# A nanobody against a helical face of an MgtE domain protein

This site posed a problem of mixed chemistry: a binder had to cover leucines and aromatic rings while satisfying the histidines and acidic side chains among them. The target was a magnesium transporter MgtE intracellular domain-containing protein from Candidatus Woesebacteria. All structures were computed, and every statement about binding came from a predicted interface rather than an experiment.

Target sequence: MSKLFYDHLITLDNLEREISKITETPEEKEEIWQIIDEMVHHRVLGCILDRLPKEHHHQFLSLFYECPYDEKILQFIEELVEDDIEDLIKKETKVFSQEILQEIFRKG

Starting nanobody: QVQLQESGGGLVQAGGSLRLSCAASGSSFNFYDMGWYRQAPGKQRELVAHSLLEEYIFYADSVKGRFTISRDNAKNTVYLQMNSLKPEDTAVYYCNAFRISASGESSQYWGQGTQVTVSS

Backbone model:
Amino acid sequence: MSKLFYDHLITLDNLEREISKITETPEEKEEIWQIIDEMVHHRVLGCILDRLPKEHHHQFLSLFYECPYDEKILQFIEELVEDDIEDLIKKETKVFSQEILQEIFRKG
Amino acid sequence: QVQLQESGGGLVQAGGSLRLSCAASGSSFNFYDMGWYRQAPGKQRELVAHSLLEEYIFYADSVKGRFTISRDNAKNTVYLQMNSLKPEDTAVYYCNAFRISASGESSQYWGQGTQVTVSS
């Protein structure tokens, strides 16, 4: 079930595997994933807002909070941002995933 | 589930101030993106102010410099301080709470609204 318009751009399988190794209960795993999902949410929105012209921020946020899984949101962004926004989202979430993996190994 | 209750609306003269409150019950809203929307008669509901947690705050151009969103996590309450009010600010104001769920669905909740009327 898709929960957000960008879910298809995100691959966190390696992170999921490593988190499963260090968590002992389903409740602990769920708590960690809630935090990760919130961080991903804010990283992706920040990435978009940094590149979307300011005069379009109101409409973007309105579309997102009205129906966050609507794929028309991505179409809206792609028409207004010169960069390849899908590639930028993929890169940003890959960097984020590597940062979290680094934190897991540092504490481990 | 969170339940939202707005308060603080009323009749105020142009140039005046009001402070809206949105109290949450049933769940802590610490992890929610909180927002204020308004709907004037015959118009579509519009986003007025939004807080992506505490670090990323957005205001509509029509209210920048006049309105301030804030939170009190201990009271599970979000506020909208509205200064220098104009007749154009007349609307029903709604509180909104949004959260990403680890189970794969986002959650979104609305209050019932509070009327703000600004007389000229």
């Amino acid at each position: 079930m898709s929960k957000l318009f960008y879910d298809h751009l995100i691959t966190l399988d390696n992170l999921e595997r490593e988190i499963s190794k260090i968590t002992e209960t389903p409740e602990e795993k769920e708590e960690i994933w809630q935090i990760i999902d919130e961080m991903v949410h804010h990283r992706v929105l920040g990435c978009i807002l940094d590149r979307l012209p300011k005069e379009h921020h109101h409409q973007f946020l309105s579309l997102f909070y009205e129906c966050p899984y609507d794929e028309k949101i991505l179409q809206f962004i792609e028409e207004l941002v010169e960069d390849d926004i899908e590639d930028l989202i993929k890169k940003e979430t890959k960097v984020f995933s590597q940062e979290i993996l680094q934190e897991i190994f540092r504490k481990g | 589930q969170v339940q939202l209750q707005e308060s603080g609306g009323g009749l105020v003269q142009a140039g005046g101030s009001l402070r809206l409150s949105c109290a949450a019950s049933g769940s802590s809203f610490n992890f929610y993106d909180m927002g204020w929307y308004r709907q004037a008669p015959g118009k579509q509901r519009e986003l007025v102010a939004h807080s992506l947690l505490e670090e990323y705050i957005f205001y509509a151009d029509s209210v920048k410099g006049r309105f301030t969103i804030s939170r009190d996590n201990a009271k599970n309450t979000v506020y909208l301080q509205m200064n220098s009010l104009k007749p154009e600010d007349t609307a029903v104001y709604y509180c909104n709470a949004f959260r990403i769920s680890a189970s794969g669905e986002s959650s979104q909740y609305w209050g019932q609204g509070t009327q703000v009327t600004v007389s000229s």

Numbering ran sequentially along each chain, without an antibody scheme. Each candidate was made from and compared with the template, the best design so far. Residues belong to the nanobody unless marked as the target's.

## The CDR3 edge and the CDR2 face

The first candidate had tyrosine in place of Arg99, serine in place of Gly104 and tyrosine in place of Glu105, and was predicted to weaken binding. Tyr99 hydrogen-bonded to target Gln34 but gave up arginine's salt bridge to target Glu38, while Ile100 and Ala102 lost their backbone bonds to that glutamine. Tyr105's new packing on target Met1 and Ser2 apparently did not compensate.

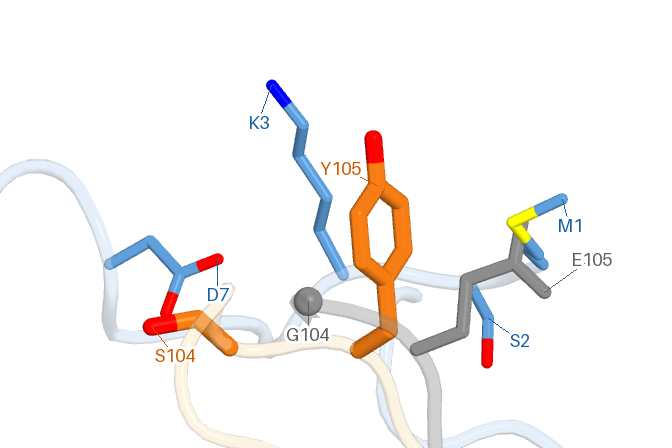
Ser104 and Tyr105 near target Met1, Ser2, Lys3 and Asp7, with old side chains gray, new ones orange and target residues blue. Only one of the repeated predictions is pictured each time, with dashes for its possible hydrogen bonds; the text goes by what most predictions agree on, which may be fewer bonds.

Serine in place of Tyr56 was expected to hurt. The CDR2 ring had lain against target Gly46 and Leu49, whereas serine made no lasting contact. Glycine leaves room on a helix surface, which a broad ring probably covered better.

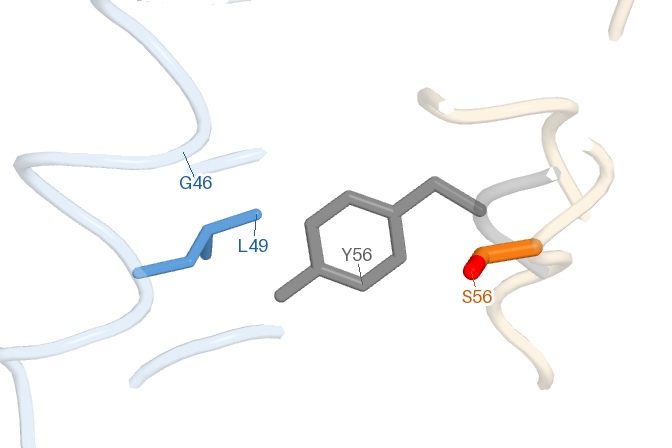
Tyr56 changed to serine, with target Gly46 and Leu49.

With tryptophan in place of Leu52, predicted binding was essentially unchanged. The indole kept leucine's contacts with target His42 and Leu45 and reached Leu49 too. However, the pose shifted and Asp33 lost its hydrogen bonds to target His41 and His42, perhaps cancelling the gain.

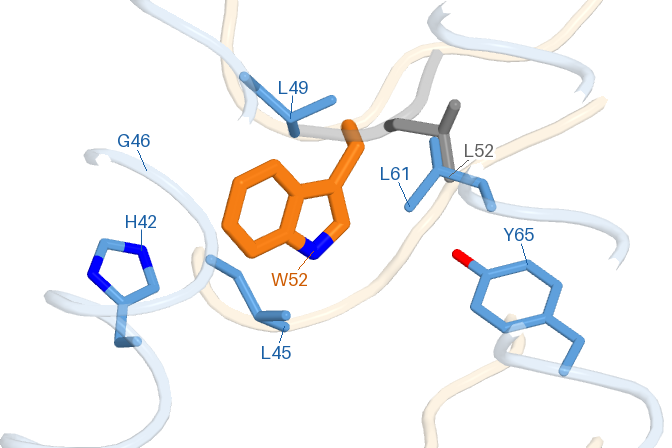
Leu52 changed to tryptophan near target His42, Leu45 and Leu49, with the old binder overlaid on the new pose.

Phenylalanine in place of Asp33, isoleucine in place of Leu52 and arginine in place of Gly104 were together predicted to weaken binding. Phe33 packed into the site but could not reproduce aspartate's hydrogen bonds to target His41, His42 and Tyr65. Ile52 only grazed target Leu49, while Arg104 formed salt bridges with target Asp7 and Asp37. Losing the central polar network was a plausible cost, though not isolated.

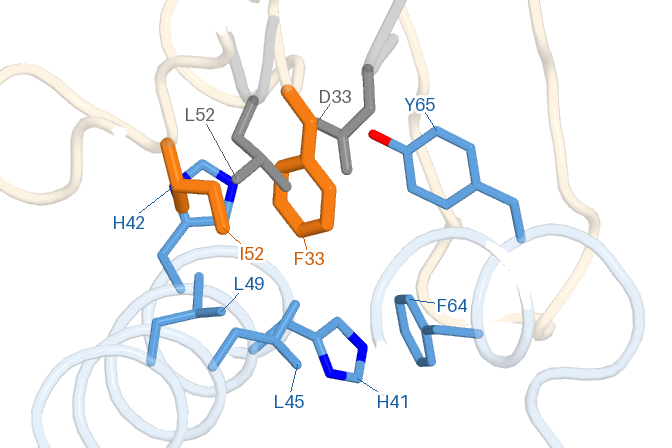
Phe33 and Ile52 among target His41, His42, Leu45 and Tyr65.

## Around position 100 and the neighbouring loops

Valine in place of Ile100 was predicted to strengthen binding, and this candidate became the template. One carbon smaller, valine kept the packing on target Leu4 and His41 and the backbone bond to target Gln34, but left target Asp37. A compact branched side chain may have fitted more easily, although the contacts offered no clear explanation.

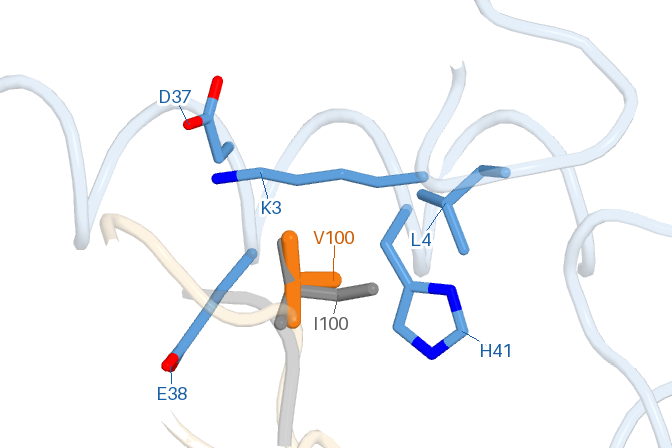
Ile100 changed to valine, with target Leu4, Asp37 and His41.

Aspartate in place of His50, tyrosine in place of Phe98 and glycine in place of Ser107 were expected to hurt greatly. The nanobody adopted a different pose, with Asp50 bonding to target His58 where histidine had packed on target Tyr65. Phe98 had touched target His41, Phe64, Tyr65 and Pro68, but Tyr98 retained only the tyrosine, and Gly107 lost a marginal contact. Disruption of this aromatic cluster likely mattered, though no single mutation could be blamed.

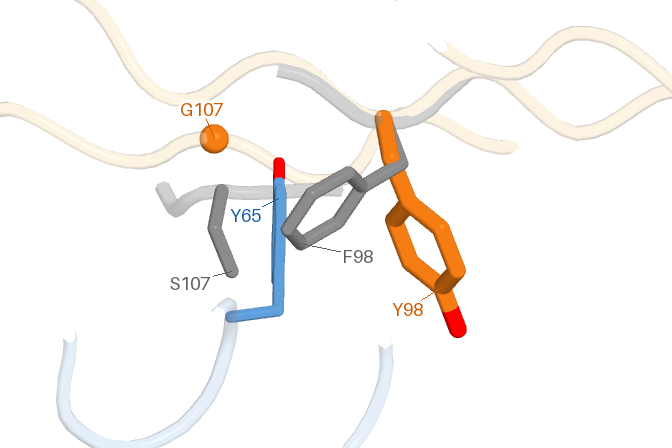
Tyr98 and Gly107 with target Tyr65, the old binder overlaid on the new pose.

Serine in place of Asn30 was expected to make little difference. Neither side chain held a contact with the target from this CDR1 position.

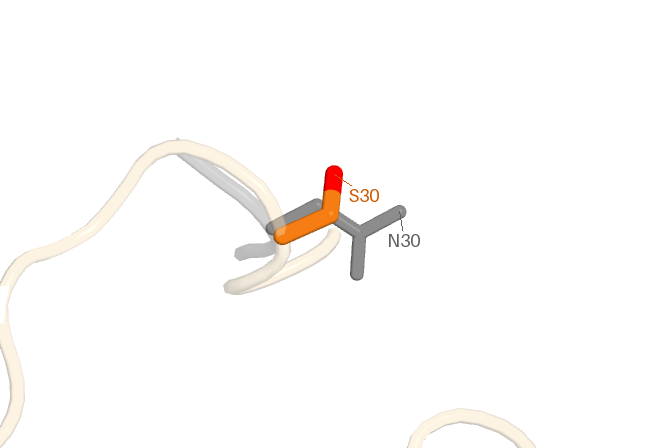
Asn30 changed to serine, with no target residue close enough to draw.

For histidine in place of Val100, the prediction was much weaker binding. The ring hydrogen-bonded to target Tyr6 and the backbone of target Asp37, but the backbone bond to target Gln34 disappeared. As the pose shifted, Leu52 left target His42 and Leu45, and Tyr56 left target Gly46. A larger, polar residue here seemed to unseat distant contacts.

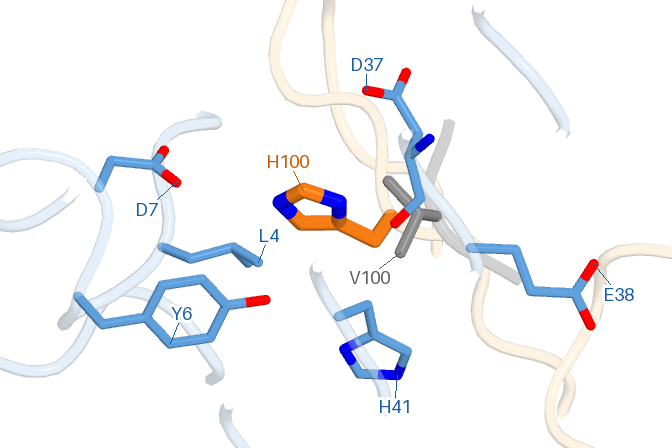
Val100 changed to histidine, with target Leu4, Tyr6, Asp37 and His41.

## Position 58 and the CDR3 loop

A candidate with valine in place of Phe58 was expected to help, and took over as the template. Valine gave up target Leu49, kept His57 and Leu61, and added His58. Val100 also gained a backbone bond to target Glu38. The smaller hydrophobic group may have let the two surfaces settle together.

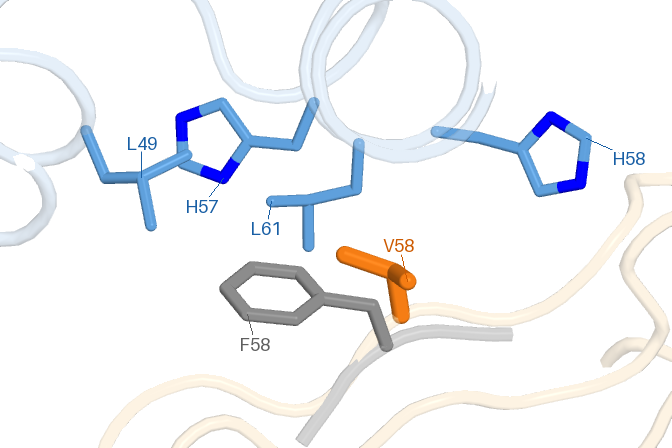
Phe58 changed to valine, with target Leu49, His57, His58 and Leu61.

Glycine in place of Ser103 left predicted binding about level. Serine had only brushed target Lys3, and glycine made a backbone bond to target Asp37. Ser101 meanwhile lost its backbone bond to that lysine, suggesting an even trade.

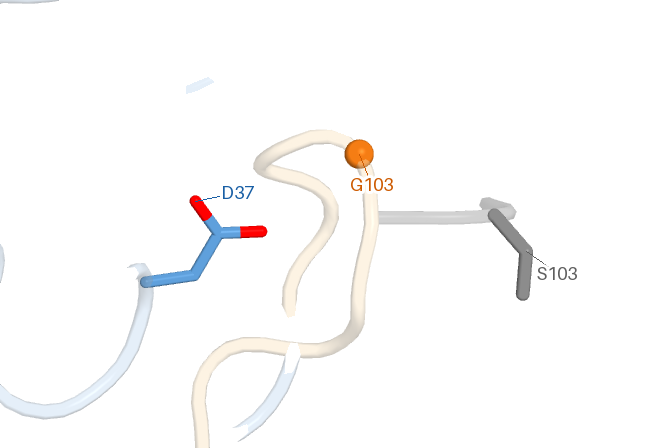
Ser103 changed to glycine beside target Asp37, with the old binder overlaid on the new pose.

Glycine in place of Asp33, glutamine in place of Val58 and lysine in place of Phe98 were predicted to weaken binding sharply. Gly33 lost aspartate's hydrogen bonds, Gln58 bonded to target His58 but abandoned His57 and Leu61, and Lys98 kept only target Tyr65. The pose shifted as well. Polar anchoring and hydrophobic cover went together, so their costs could not be separated.

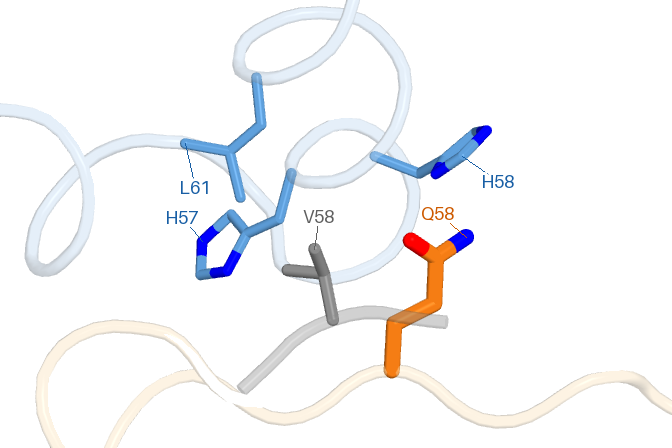
Val58 changed to glutamine, with target His57, His58 and Leu61.

## CDR2 and the interface margins

Leucine in place of Phe29, valine in place of Leu52 and threonine in place of Ser106 had little predicted effect. Position 29 stayed clear of the target. Val52 traded target His41, His42 and Leu45 for Leu61 and Tyr65, while Thr106 picked up target Leu4 and Pro68. Position 52 appeared able to switch partners.

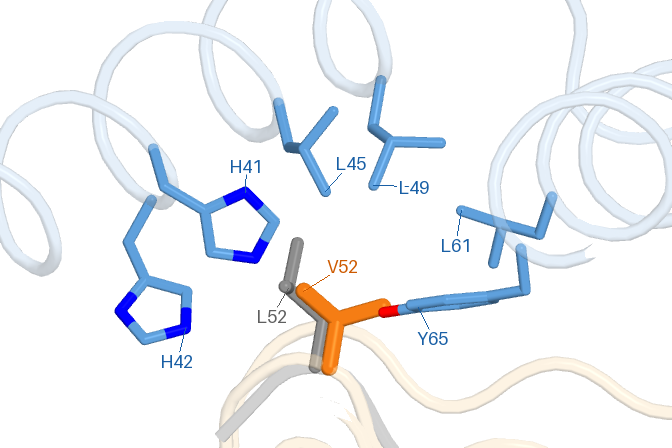
Leu52 changed to valine, with target His41, His42, Leu45, Leu61 and Tyr65.

Serine in place of Asn30, now on the Val58 template, was again expected to be neutral. As before, neither residue engaged the target.

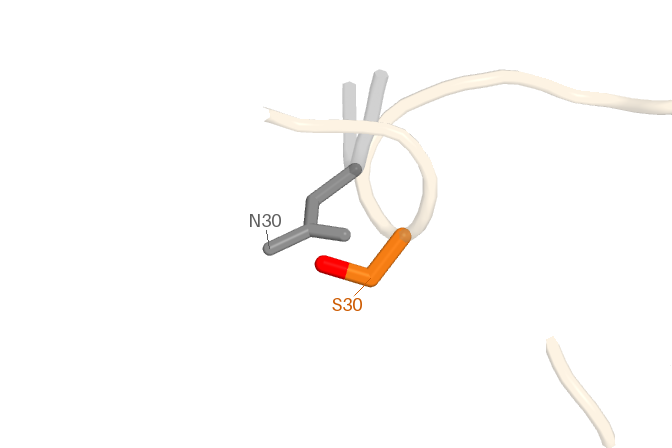
Asn30 changed to serine, with no target residue within drawing range.

On its own, threonine in place of Ser106 was expected neither to help nor to hurt. It packed on target Leu4 and Pro68, where serine had made no stable contact, but this peripheral addition seemed to count for little.

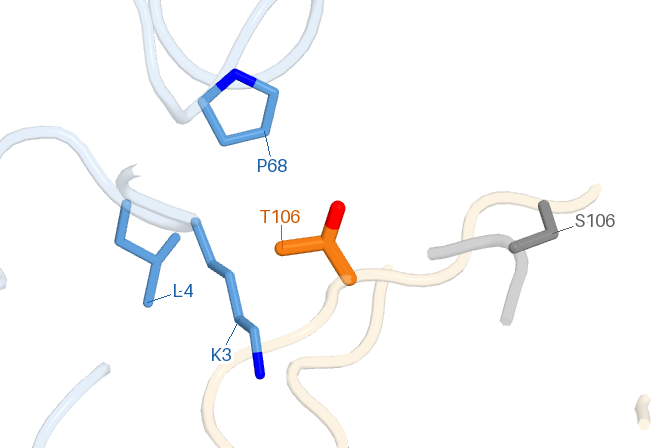
Ser106 changed to threonine, with target Lys3, Leu4 and Pro68.

Predicted binding also held steady with aspartate in place of Leu53. Leucine's packing on target His42 dwindled to a light touch, while Leu52 gained a backbone bond to that histidine, possibly offsetting the loss.

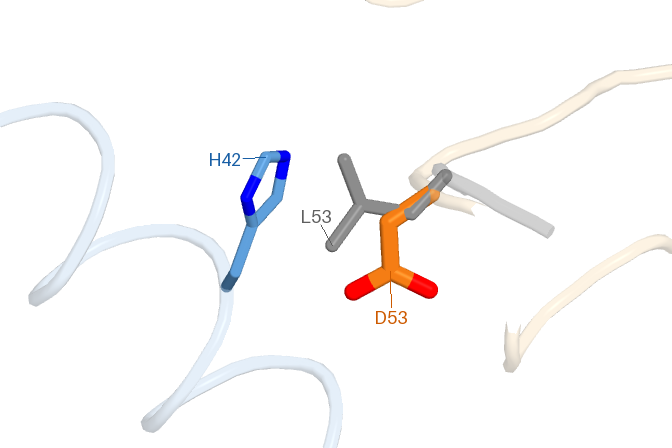
Leu53 changed to aspartate, beside target His42.

Serine in place of Asn30, alanine in place of Leu52 and leucine in place of Ile57 were together predicted to strengthen binding, giving a new template. Positions 30 and 57 stayed off the target, while Ala52 exchanged target His41, His42 and Leu45 for Tyr65. Nearby, His50 reached target Leu61, Leu53 reached target Leu45, and Tyr56 left target Gly46 and bonded to the backbone of target Asp50. Alanine may have made room for this repacking, but it was never tested alone.

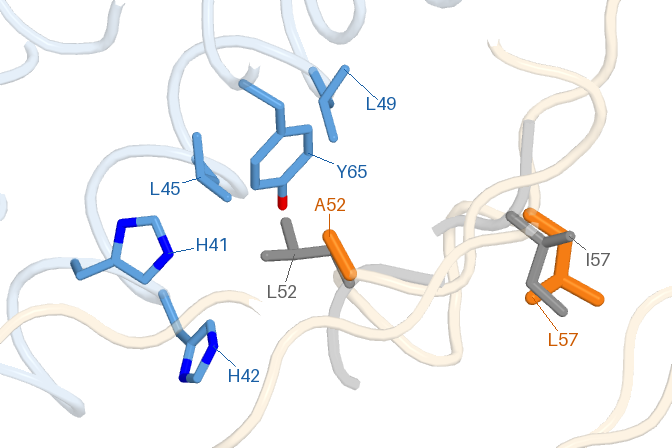
Ala52 and Leu57 near target His41, His42, Leu45 and Tyr65.

## The whole interface

That candidate was the best overall, carrying Ser30, Ala52, Leu57, Val58 and Val100. Its interface was modelled with confidence, and it was predicted to bind far more strongly than the starting nanobody.

Final nanobody: QVQLQESGGGLVQAGGSLRLSCAASGSSFSFYDMGWYRQAPGKQRELVAHSALEEYLVYADSVKGRFTISRDNAKNTVYLQMNSLKPEDTAVYYCNAFRVSASGESSQYWGQGTQVTVSS

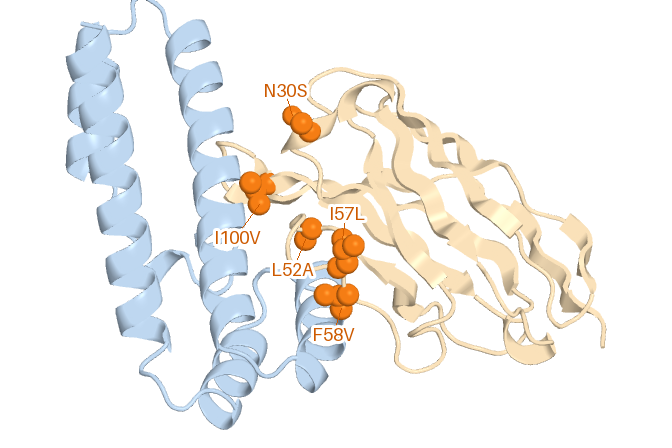
The final complex, with the target pale blue, the binder pale orange and side chains that differ from the start as orange spheres.

The predictions favored compact hydrophobic side chains at 58, against target His57, His58 and Leu61, and at 100, against target Leu4 and His41. They favored tyrosine over serine at 56, beside target Leu49. Position 52 tolerated several sizes, with alanine in the best combination, and single mutations at 30, 53, 103 and 106 mattered little.

On weaker evidence from combined mutations, they favored keeping Asp33 bonded to target His41, His42 and Tyr65, His50 and Phe98 against target Tyr65, and Arg99 paired with target Glu38. They argued against histidine at 100, and against buying new peripheral contacts at the expense of the central hydrogen bonds and aromatic packing.